The surface covered by this antibody Fv is mostly a stretch of beta strands, with a helix at one edge and hydrophobic side chains set among charged ones. It belongs to the MJ1316 RNA cyclic group end recognition domain-containing protein from Thermocladium.

Target sequence: MVTIREVLNKLKWTGAAGDFEVTYVSRGAPNDEVTIQASSILELLHDGFVVEMEGSRTYIPYHRVVLIRSKSGEVLLDRRRR

Starting design: VH: QVQLQESGPGLVKPSQTLSLTCTVSAYSITSINEWNWIRQHPGKGLEWIGYIRSSGSTNYNPSLKSRVTISRDTSKNQFSLKLSSVTAADTAVYYCARLRFLGTENSWGQGTTLTVSS VL: DIQMTQSPSSLSASVGDRVTITCRASQNIGDFLAWYQQKPGKVPKPLIYSASNLQSGVPSRFSGSGSGTDFTLTISSLQPEDVATYFCHQARRLPLTFGAGTKLELK

Here is the predicted structure of the unmutated complex.
């Protein structure tokens, strides 16, 4: 079983982060979700990651991530499905 | 472990441009990080000057932005600070640093003293 | 800009005392706070990351607590080698900012 951290680390190490998007739950956002480029992740930590948005750094726990997919449609993680 | 070392002149005349270089070892400056310049005035606290990211993008303290340029030379694994139109108020110890967002693995150079004097 | 207010500005204490230094952020910074120790003529040395986590090699008598706006650095039993100036640092929002420091001296 592959963790979200392991998936994101692999994208980072292989240089593929620019080809993938990450979607996480964020109350108040359109459809209560935010989608970012995986290349916008500044740091991967044990229980979450840091992104920068609008000059501010935000910590996102891995458990809020619902989708990781390529811009071409390859799905690496989808927690919306059974 | 990452190591950082500042180099540059110790003395600069007013109105000239300060130029400092930070040499990084044990890590590539193209790794995902922010590479910072920070200064400390005599008897005062620390002031963040700015950074350059692994992507090449920069951000500067608004108080200094009009006079600051931070650049990198990836072939030498170095990043540099230029501060133009210096005055006596720019006299400080200048540090280069890798600062992590939650503070994990922060690393500082030894610092280099710059004196602005005619 | 996020202002970091440290108190006290200076402190005298005896060996063995419990020392408490505080740092208050003008805006919520979550856990994006670090503590540094700086001895005269030396570079700032990291002590605490992510508000409460001890940097490798730092003695266990140091601890950090707090989140959001109010943060505390504690030395449980002061040692002579702990004489230094202590700074907090926020990395939540640019520009990065530091507290003015707390100068700790022996009585």
């Amino acid at each position: 079983m592959v963790t979200i951290r392991e998936v994101l680390n692999k994208l980072k190490w292989t240089g593929a982060a620019g080809d993938f998007e990450v979607t996480y739950v964020s109350r108040g956002a359109p459809n209560d979700e935010v989608t970012i480029q995986a290349s916008s992740i500044l740091e991967l930590l044990h229980d979450g990651f840091v992104v920068e948005m609008e000059g501010s750094r935000t910590y996102i726990p891995y458990h809020r991530v619902v989708l990781i997919r390529s811009k071409s449609g390859e799905v690496l993680l989808d927690r919306r499905r059974r | 472990q990452v190591q950082l070392q500042e180099s540059g002149p110790g003395l600069v005349k007013p109105s000239q441009t300060l130029s400092l270089t930070c040499t990084v070892s044990a890590y590539s400056i193209t790794s995902i990080n922010e590479w910072n310049w920070i200064r400390q005035h005599p008897g005062k606290g620390l002031e963040w000057i700015g950074y350059i990211r692994s992507s090449g993008s920069t951000n500067y303290n608004p108080s200094l932005k009009s006079r600051v340029t931070i650049s990198r030379d990836t072939s030498k694994n170095q990043f540099s600070l230029k501060l133009s139109s210096v005055t006596a108020a720019d006299t400080a110890v200048y540090y280069c640093a890798r600062l992590r967002f939650l503070g994990t693995e922060n690393s500082w150079g030894q610092g280099t003293t710059l004196t602005v004097s005619s | 800009d996020i202002q970091m207010t440290q108190s006290p500005s200076s402190l005298s204490a005896s060996v063995g005392d419990r020392v408490t230094i505080t740092c208050r952020a003008s805006q919520n910074i979550g856990d994006f706070l670090a503590w540094y120790q700086q001895k005269p003529g030396k570079v700032p040395k990291p002590l605490i990351y992510s508000a409460s986590n001890l940097q490798s090699g730092v003695p266990s008598r140091f601890s950090g607590s707090g989140s959001g706006t109010d943060f505390t650095l504690t030395i449980s039993s002061l040692q002579p080698e702990d004489v230094a100036t202590y700074f907090c640092h926020q990395a939540r929002r640019l520009p990065l900012t530091f507290g003015a420091g707390t100068k700790l001296e022996l009585k």

All structures and binding changes here were computed, not measured. HC and LC mark the binder's heavy and light chains, and numbering runs sequentially along each chain.

## Candidate 1: LC 91

LC p.Ala91Pro was probably a neutral change for predicted binding and was not kept. Proline gave up this CDR-L3 position's backbone hydrogen bond to target Arg57. New hydrogen bonds from HC Tyr51 and HC Asn59 to target Glu52 may have compensated.

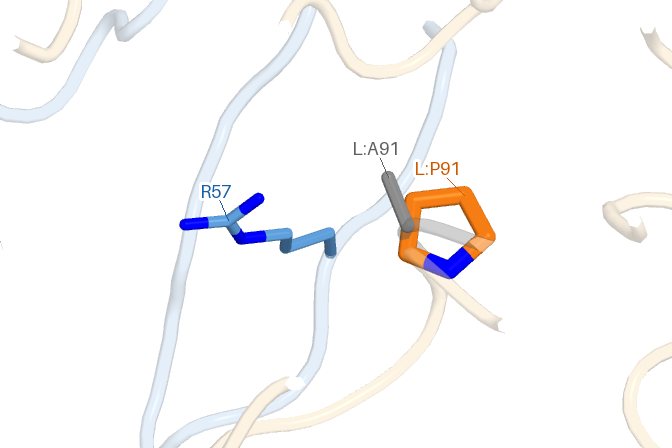
LC p.Ala91Pro beside target Arg57, with the old side chain gray, the new one orange and the target blue. Dashes in these pictures mark polar contacts in a single prediction; some don't hold up in repeat predictions, and the text doesn't count them.

## Candidate 2: LC 32

With LC p.Phe32Tyr, predicted affinity sank below that of the starting design. The CDR-L1 phenylalanine had rested against target Val50, Arg57 and Tyr59. An added hydroxyl may fit poorly there, but the variant could not be placed reliably, leaving the cause uncertain.

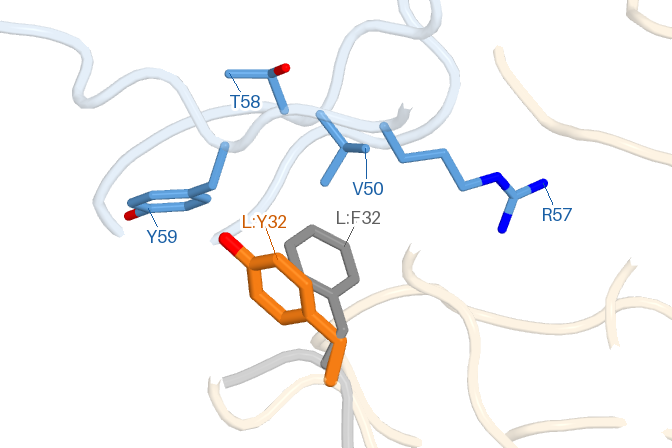
LC p.Phe32Tyr with target Val50, Arg57, Thr58 and Tyr59.

## Candidate 3: LC 92

LC p.Arg92Tyr left predicted affinity level and was set aside. Tyrosine lost one hydrogen bond to the backbone of target Arg57 but preserved the bond between the two backbones, which needs no particular side chain.

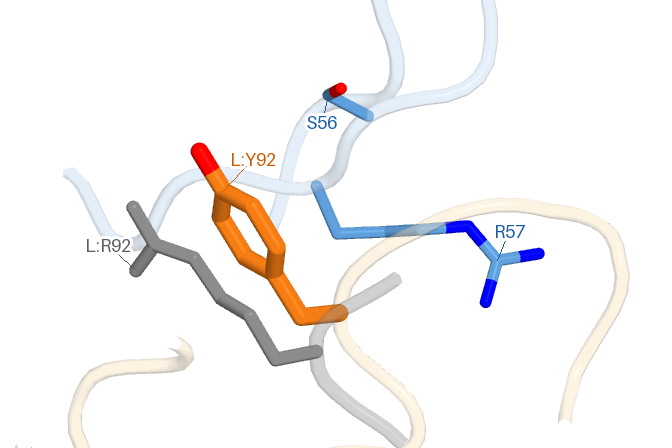
LC p.Arg92Tyr with target Ser56 and Arg57.

## Candidate 4: HC 32

Benchmarked against the start, HC p.Ile32Met ranked higher for predicted binding and became the best design so far. In CDR-H1, isoleucine had packed only against target Lys12, whereas methionine also reached Ile41 and Leu44. Its longer, flexible chain probably suited this hydrophobic patch. Elsewhere, HC Tyr51 gained a hydrogen bond to target Glu52, while HC Arg100 lost its salt bridge to target Glu43.

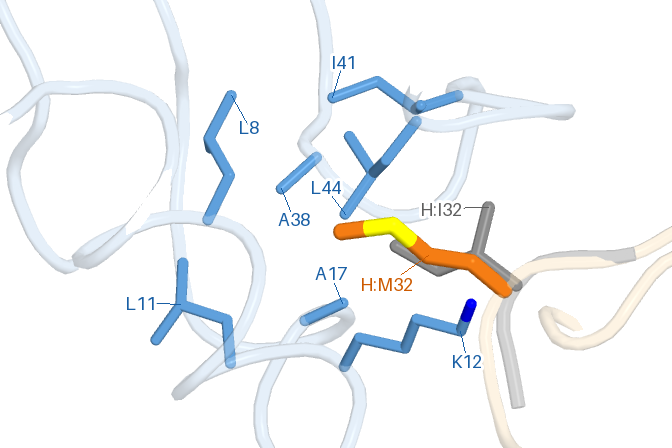
HC p.Ile32Met near target Lys12, Ile41 and Leu44, with the old binder overlaid on the new pose.

## Candidate 5: HC 32, LC 32

Pairing HC p.Met32Val with LC p.Phe32Trp gave a binder predicted to be worse. The shorter valine touched target Lys12 and Leu42 but let go of Ile41 and Leu44. Tryptophan added contact with target Tyr59, while LC Ala91 lost its bond to target Arg57. Either edit could have been responsible.

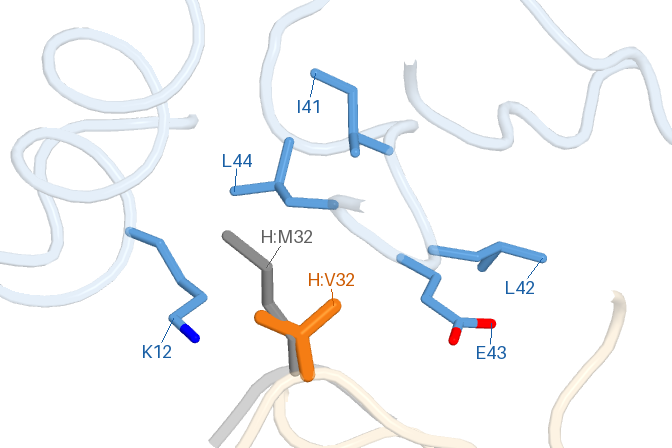
HC p.Met32Val near target Lys12, Ile41, Leu42 and Leu44, with the old binder overlaid on the new pose.

## Candidate 6: HC 31, 33, 101

With HC p.Ser31Leu, p.Asn33Ser and p.Phe101Asn, predicted affinity rose above the best design so far, and all three were kept. HC Leu31 traded a hydrogen bond to the target's Lys12 backbone for packing against its Trp13. HC Ser33 only grazed the surface.

In CDR-H3, HC Asn101 retained the backbone bond to target Glu43, met Val50 and hydrogen-bonded to Arg57, a natural partner for a polar amide. The HC Arg100 salt bridge also returned. The credit belongs to the set, since none was tested alone.

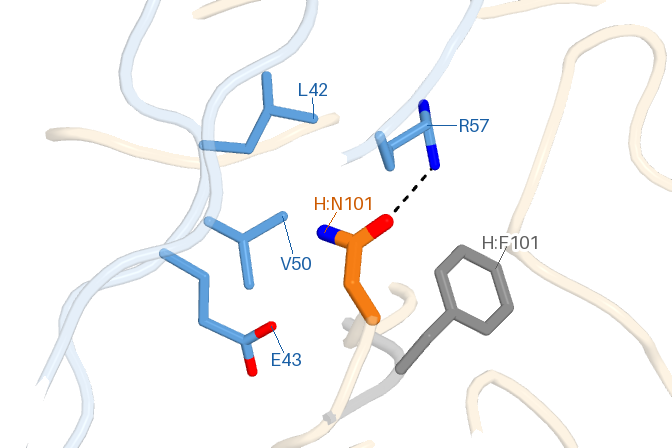
HC p.Phe101Asn with target Leu42, Glu43, Val50 and Arg57.

## Candidate 7: LC 93

LC p.Arg93Lys brought about the same predicted affinity, so arginine stayed. Both positive side chains merely brushed the target around Gly55 and Ser56, so little was apparently at stake.

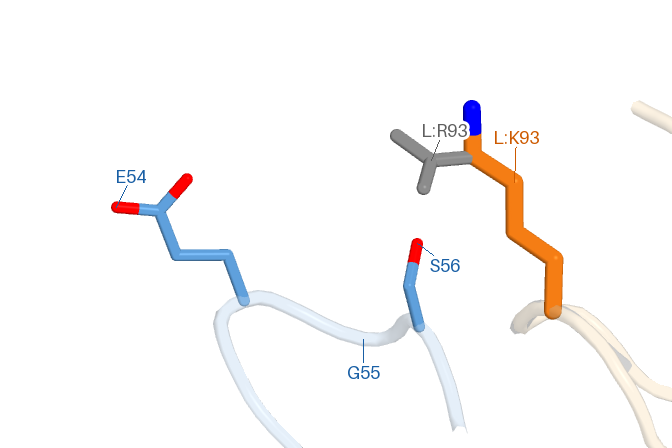
LC p.Arg93Lys with target Glu54, Gly55 and Ser56.

## Candidate 8: HC 31, 53, 102

Against the best design so far, HC p.Leu31Val, p.Arg53Leu and p.Leu102Ile together ranked about equally for predicted binding and were not adopted. The packing survived: valine on target Trp13, leucine on Leu42, and isoleucine on Leu45, Val50 and Tyr59. A salt bridge to target Glu52 and a backbone bond to Glu43 disappeared, perhaps offset by valine's added contact with target Lys12 and less charge repulsion there.

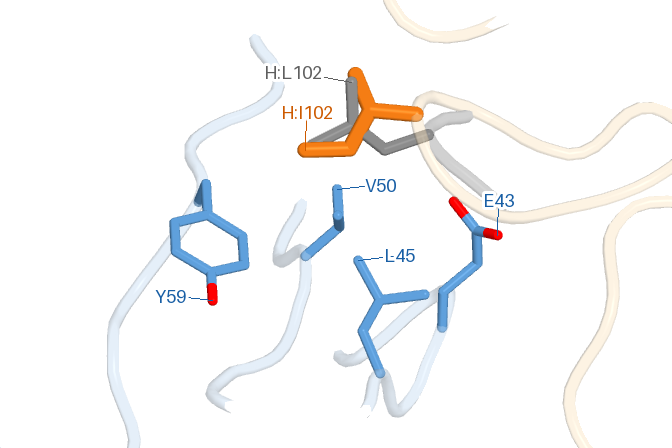
HC p.Leu102Ile with target Glu43, Leu45, Val50 and Tyr59.

## Candidate 9: LC 96

LC p.Leu96His was predicted to make a worse binder. Leucine had lightly touched target Arg57, while histidine made no lasting contact. LC Ala91 also lost its bond to that arginine, suggesting a disturbance within CDR-L3.

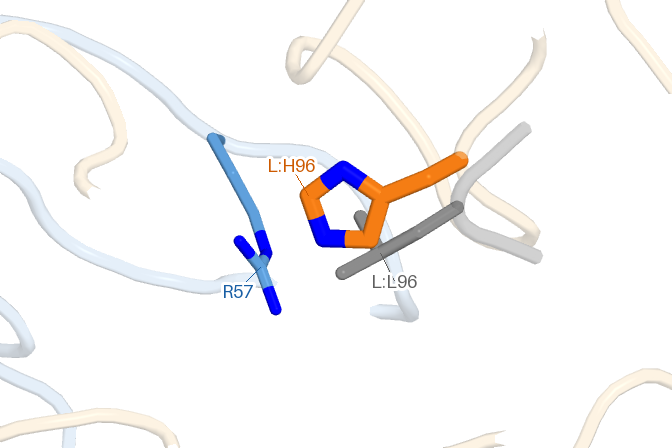
LC p.Leu96His with target Arg57.

## Candidate 10: LC 91

The LC p.Ala91Thr variant's predicted affinity rose above the best design so far, and the edit was carried forward. Threonine made the same backbone bond to target Arg57 as alanine, so the contacts do not explain the gain.

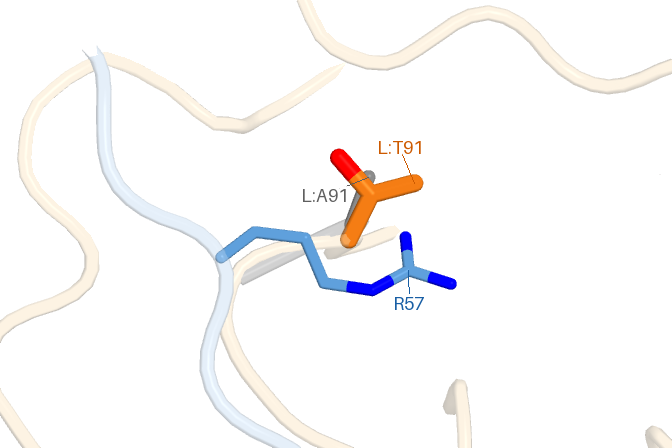
LC p.Ala91Thr with target Arg57.

## Candidate 11: HC 33, 55, 102

HC p.Ser33Gly, p.Ser55Arg and p.Leu102Tyr led to a predicted affinity loss. Glycine stayed peripheral. The new CDR-H2 arginine reached target Gly18 and Ser39 but approached the similarly charged Lys71. Tyrosine lost leucine's packing against target Tyr59, and LC Thr91 lost its bond to target Arg57. These costs may have outweighed new polar contacts from HC Arg53.

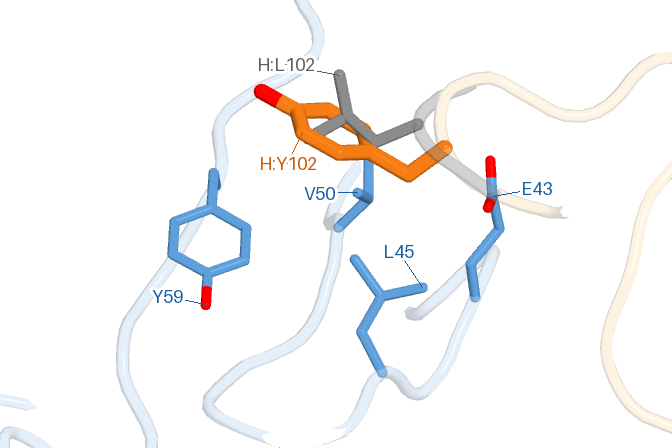
HC p.Leu102Tyr with target Glu43, Leu45, Val50 and Tyr59.

## Candidate 12: HC 103, LC 91

Compared with the best design so far, HC p.Gly103Arg plus LC p.Thr91Ile ranked lower for predicted binding. Glycine's backbone had bonded to target Glu43, but arginine found no stable contact. Isoleucine preserved the bond to target Arg57. CDR-H3 may need glycine's small size here, though the two edits were not separated.

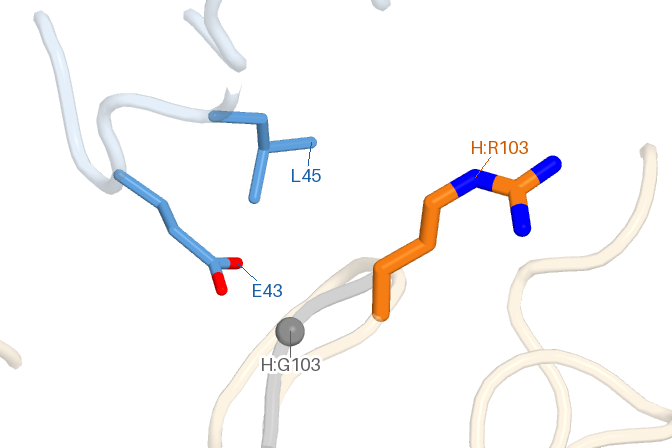
HC p.Gly103Arg with target Glu43 and Leu45.

## Candidate 13: HC 106, LC 33

HC p.Asn106Ser with LC p.Leu33Phe was predicted to be a better binder, and both edits stayed. Neither position held steady contact with the target before or after. They may have adjusted their loops, CDR-H3 and CDR-L1, and acted indirectly: HC Met32 gained packing against target Glu43, and HC Arg53 regained a salt bridge to target Glu52.

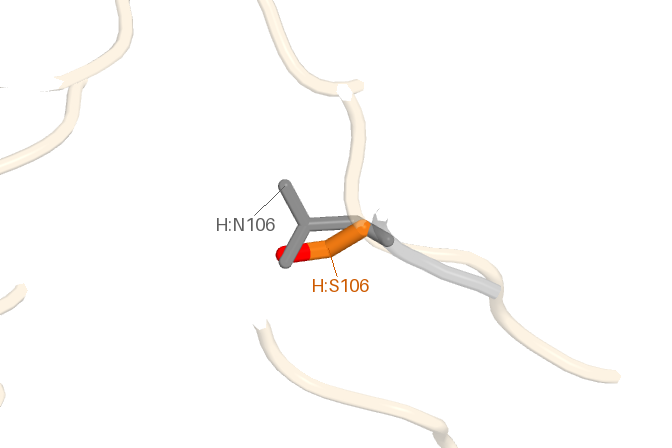
HC p.Asn106Ser, with no target residue near enough to draw.

## Candidate 14: HC 103, LC 32, 93

With HC p.Gly103Tyr, LC p.Phe32Tyr and LC p.Arg93Pro, predicted affinity sank far below the best design so far. Glycine had bonded to target Glu43, phenylalanine had packed against Val50, Arg57 and Thr58, and arginine had bonded to Ser56. The new complex was too uncertain to interpret. The LC 32 edit had already hurt on its own, and the others may have added to the damage.

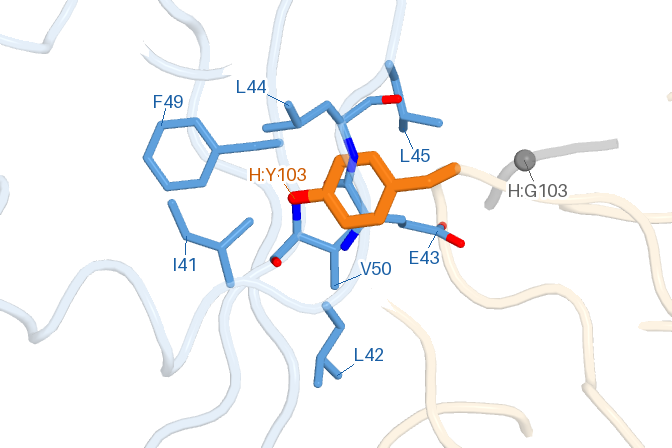
HC p.Gly103Tyr overlaid on the earlier design's pose, near target Glu43, Leu45 and Val50.

## Candidate 15: LC 96

LC p.Leu96Phe produced a loss in predicted affinity. The ring pressed against target Arg57, which leucine had only skimmed, but hydrogen bonds vanished from LC Thr91 to that arginine and from HC Tyr51 to target Glu52. As with histidine, a ring here may have unsettled its neighbors.

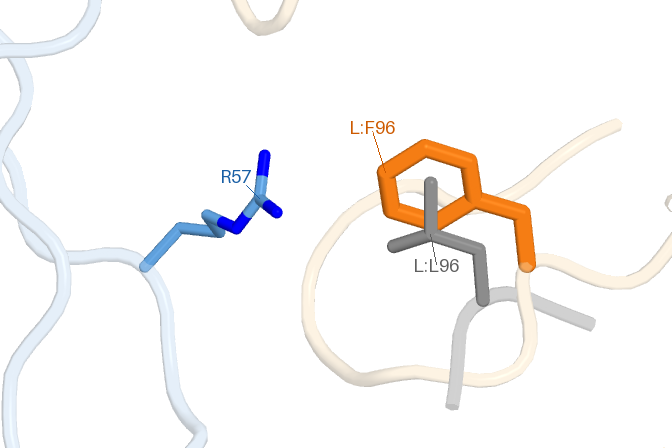
LC p.Leu96Phe with target Arg57.

## What this target wants

Candidate 13 was the best overall, with predicted binding far better than the start. It carried HC p.Ser31Leu, p.Ile32Met, p.Asn33Ser, p.Phe101Asn and p.Asn106Ser, plus LC p.Leu33Phe and p.Ala91Thr.

Final design: VH: QVQLQESGPGLVKPSQTLSLTCTVSAYSITLMSEWNWIRQHPGKGLEWIGYIRSSGSTNYNPSLKSRVTISRDTSKNQFSLKLSSVTAADTAVYYCARLRNLGTESSWGQGTTLTVSS VL: DIQMTQSPSSLSASVGDRVTITCRASQNIGDFFAWYQQKPGKVPKPLIYSASNLQSGVPSRFSGSGSGTDFTLTISSLQPEDVATYFCHQTRRLPLTFGAGTKLELK

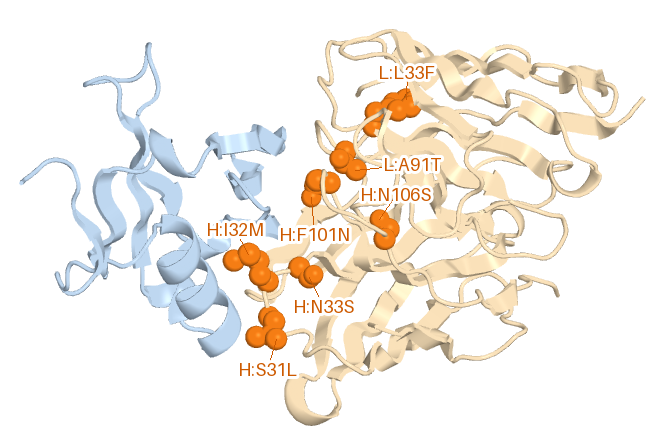
The final complex, with the target pale blue, the binder pale orange and the changed side chains as orange spheres.

The predictions favor hydrophobic side chains shaped to their patches: flexible methionine at HC 32 for target Ile41 and Leu44, an aliphatic residue at HC 31 for target Trp13, another at HC 102 for target Leu45, Val50 and Tyr59, and phenylalanine at LC 32 against target Val50 and Arg57.

They also favor polar partners around three target charges. Target Glu43 met HC Arg100 and the backbone of HC 101 to 103. Target Arg57 met HC Glu34, the amide-bearing HC Asn101, and the backbones of LC Thr91 and LC Arg92. Target Glu52 met HC Tyr51 and HC Arg53, although that salt bridge appeared dispensable.

The predictions argue against tyrosine at LC 32 and rings at LC 96. More tentatively, since the evidence came from combined edits, they discourage bulk at HC 103, tyrosine at HC 102 and positive charge near target Lys71.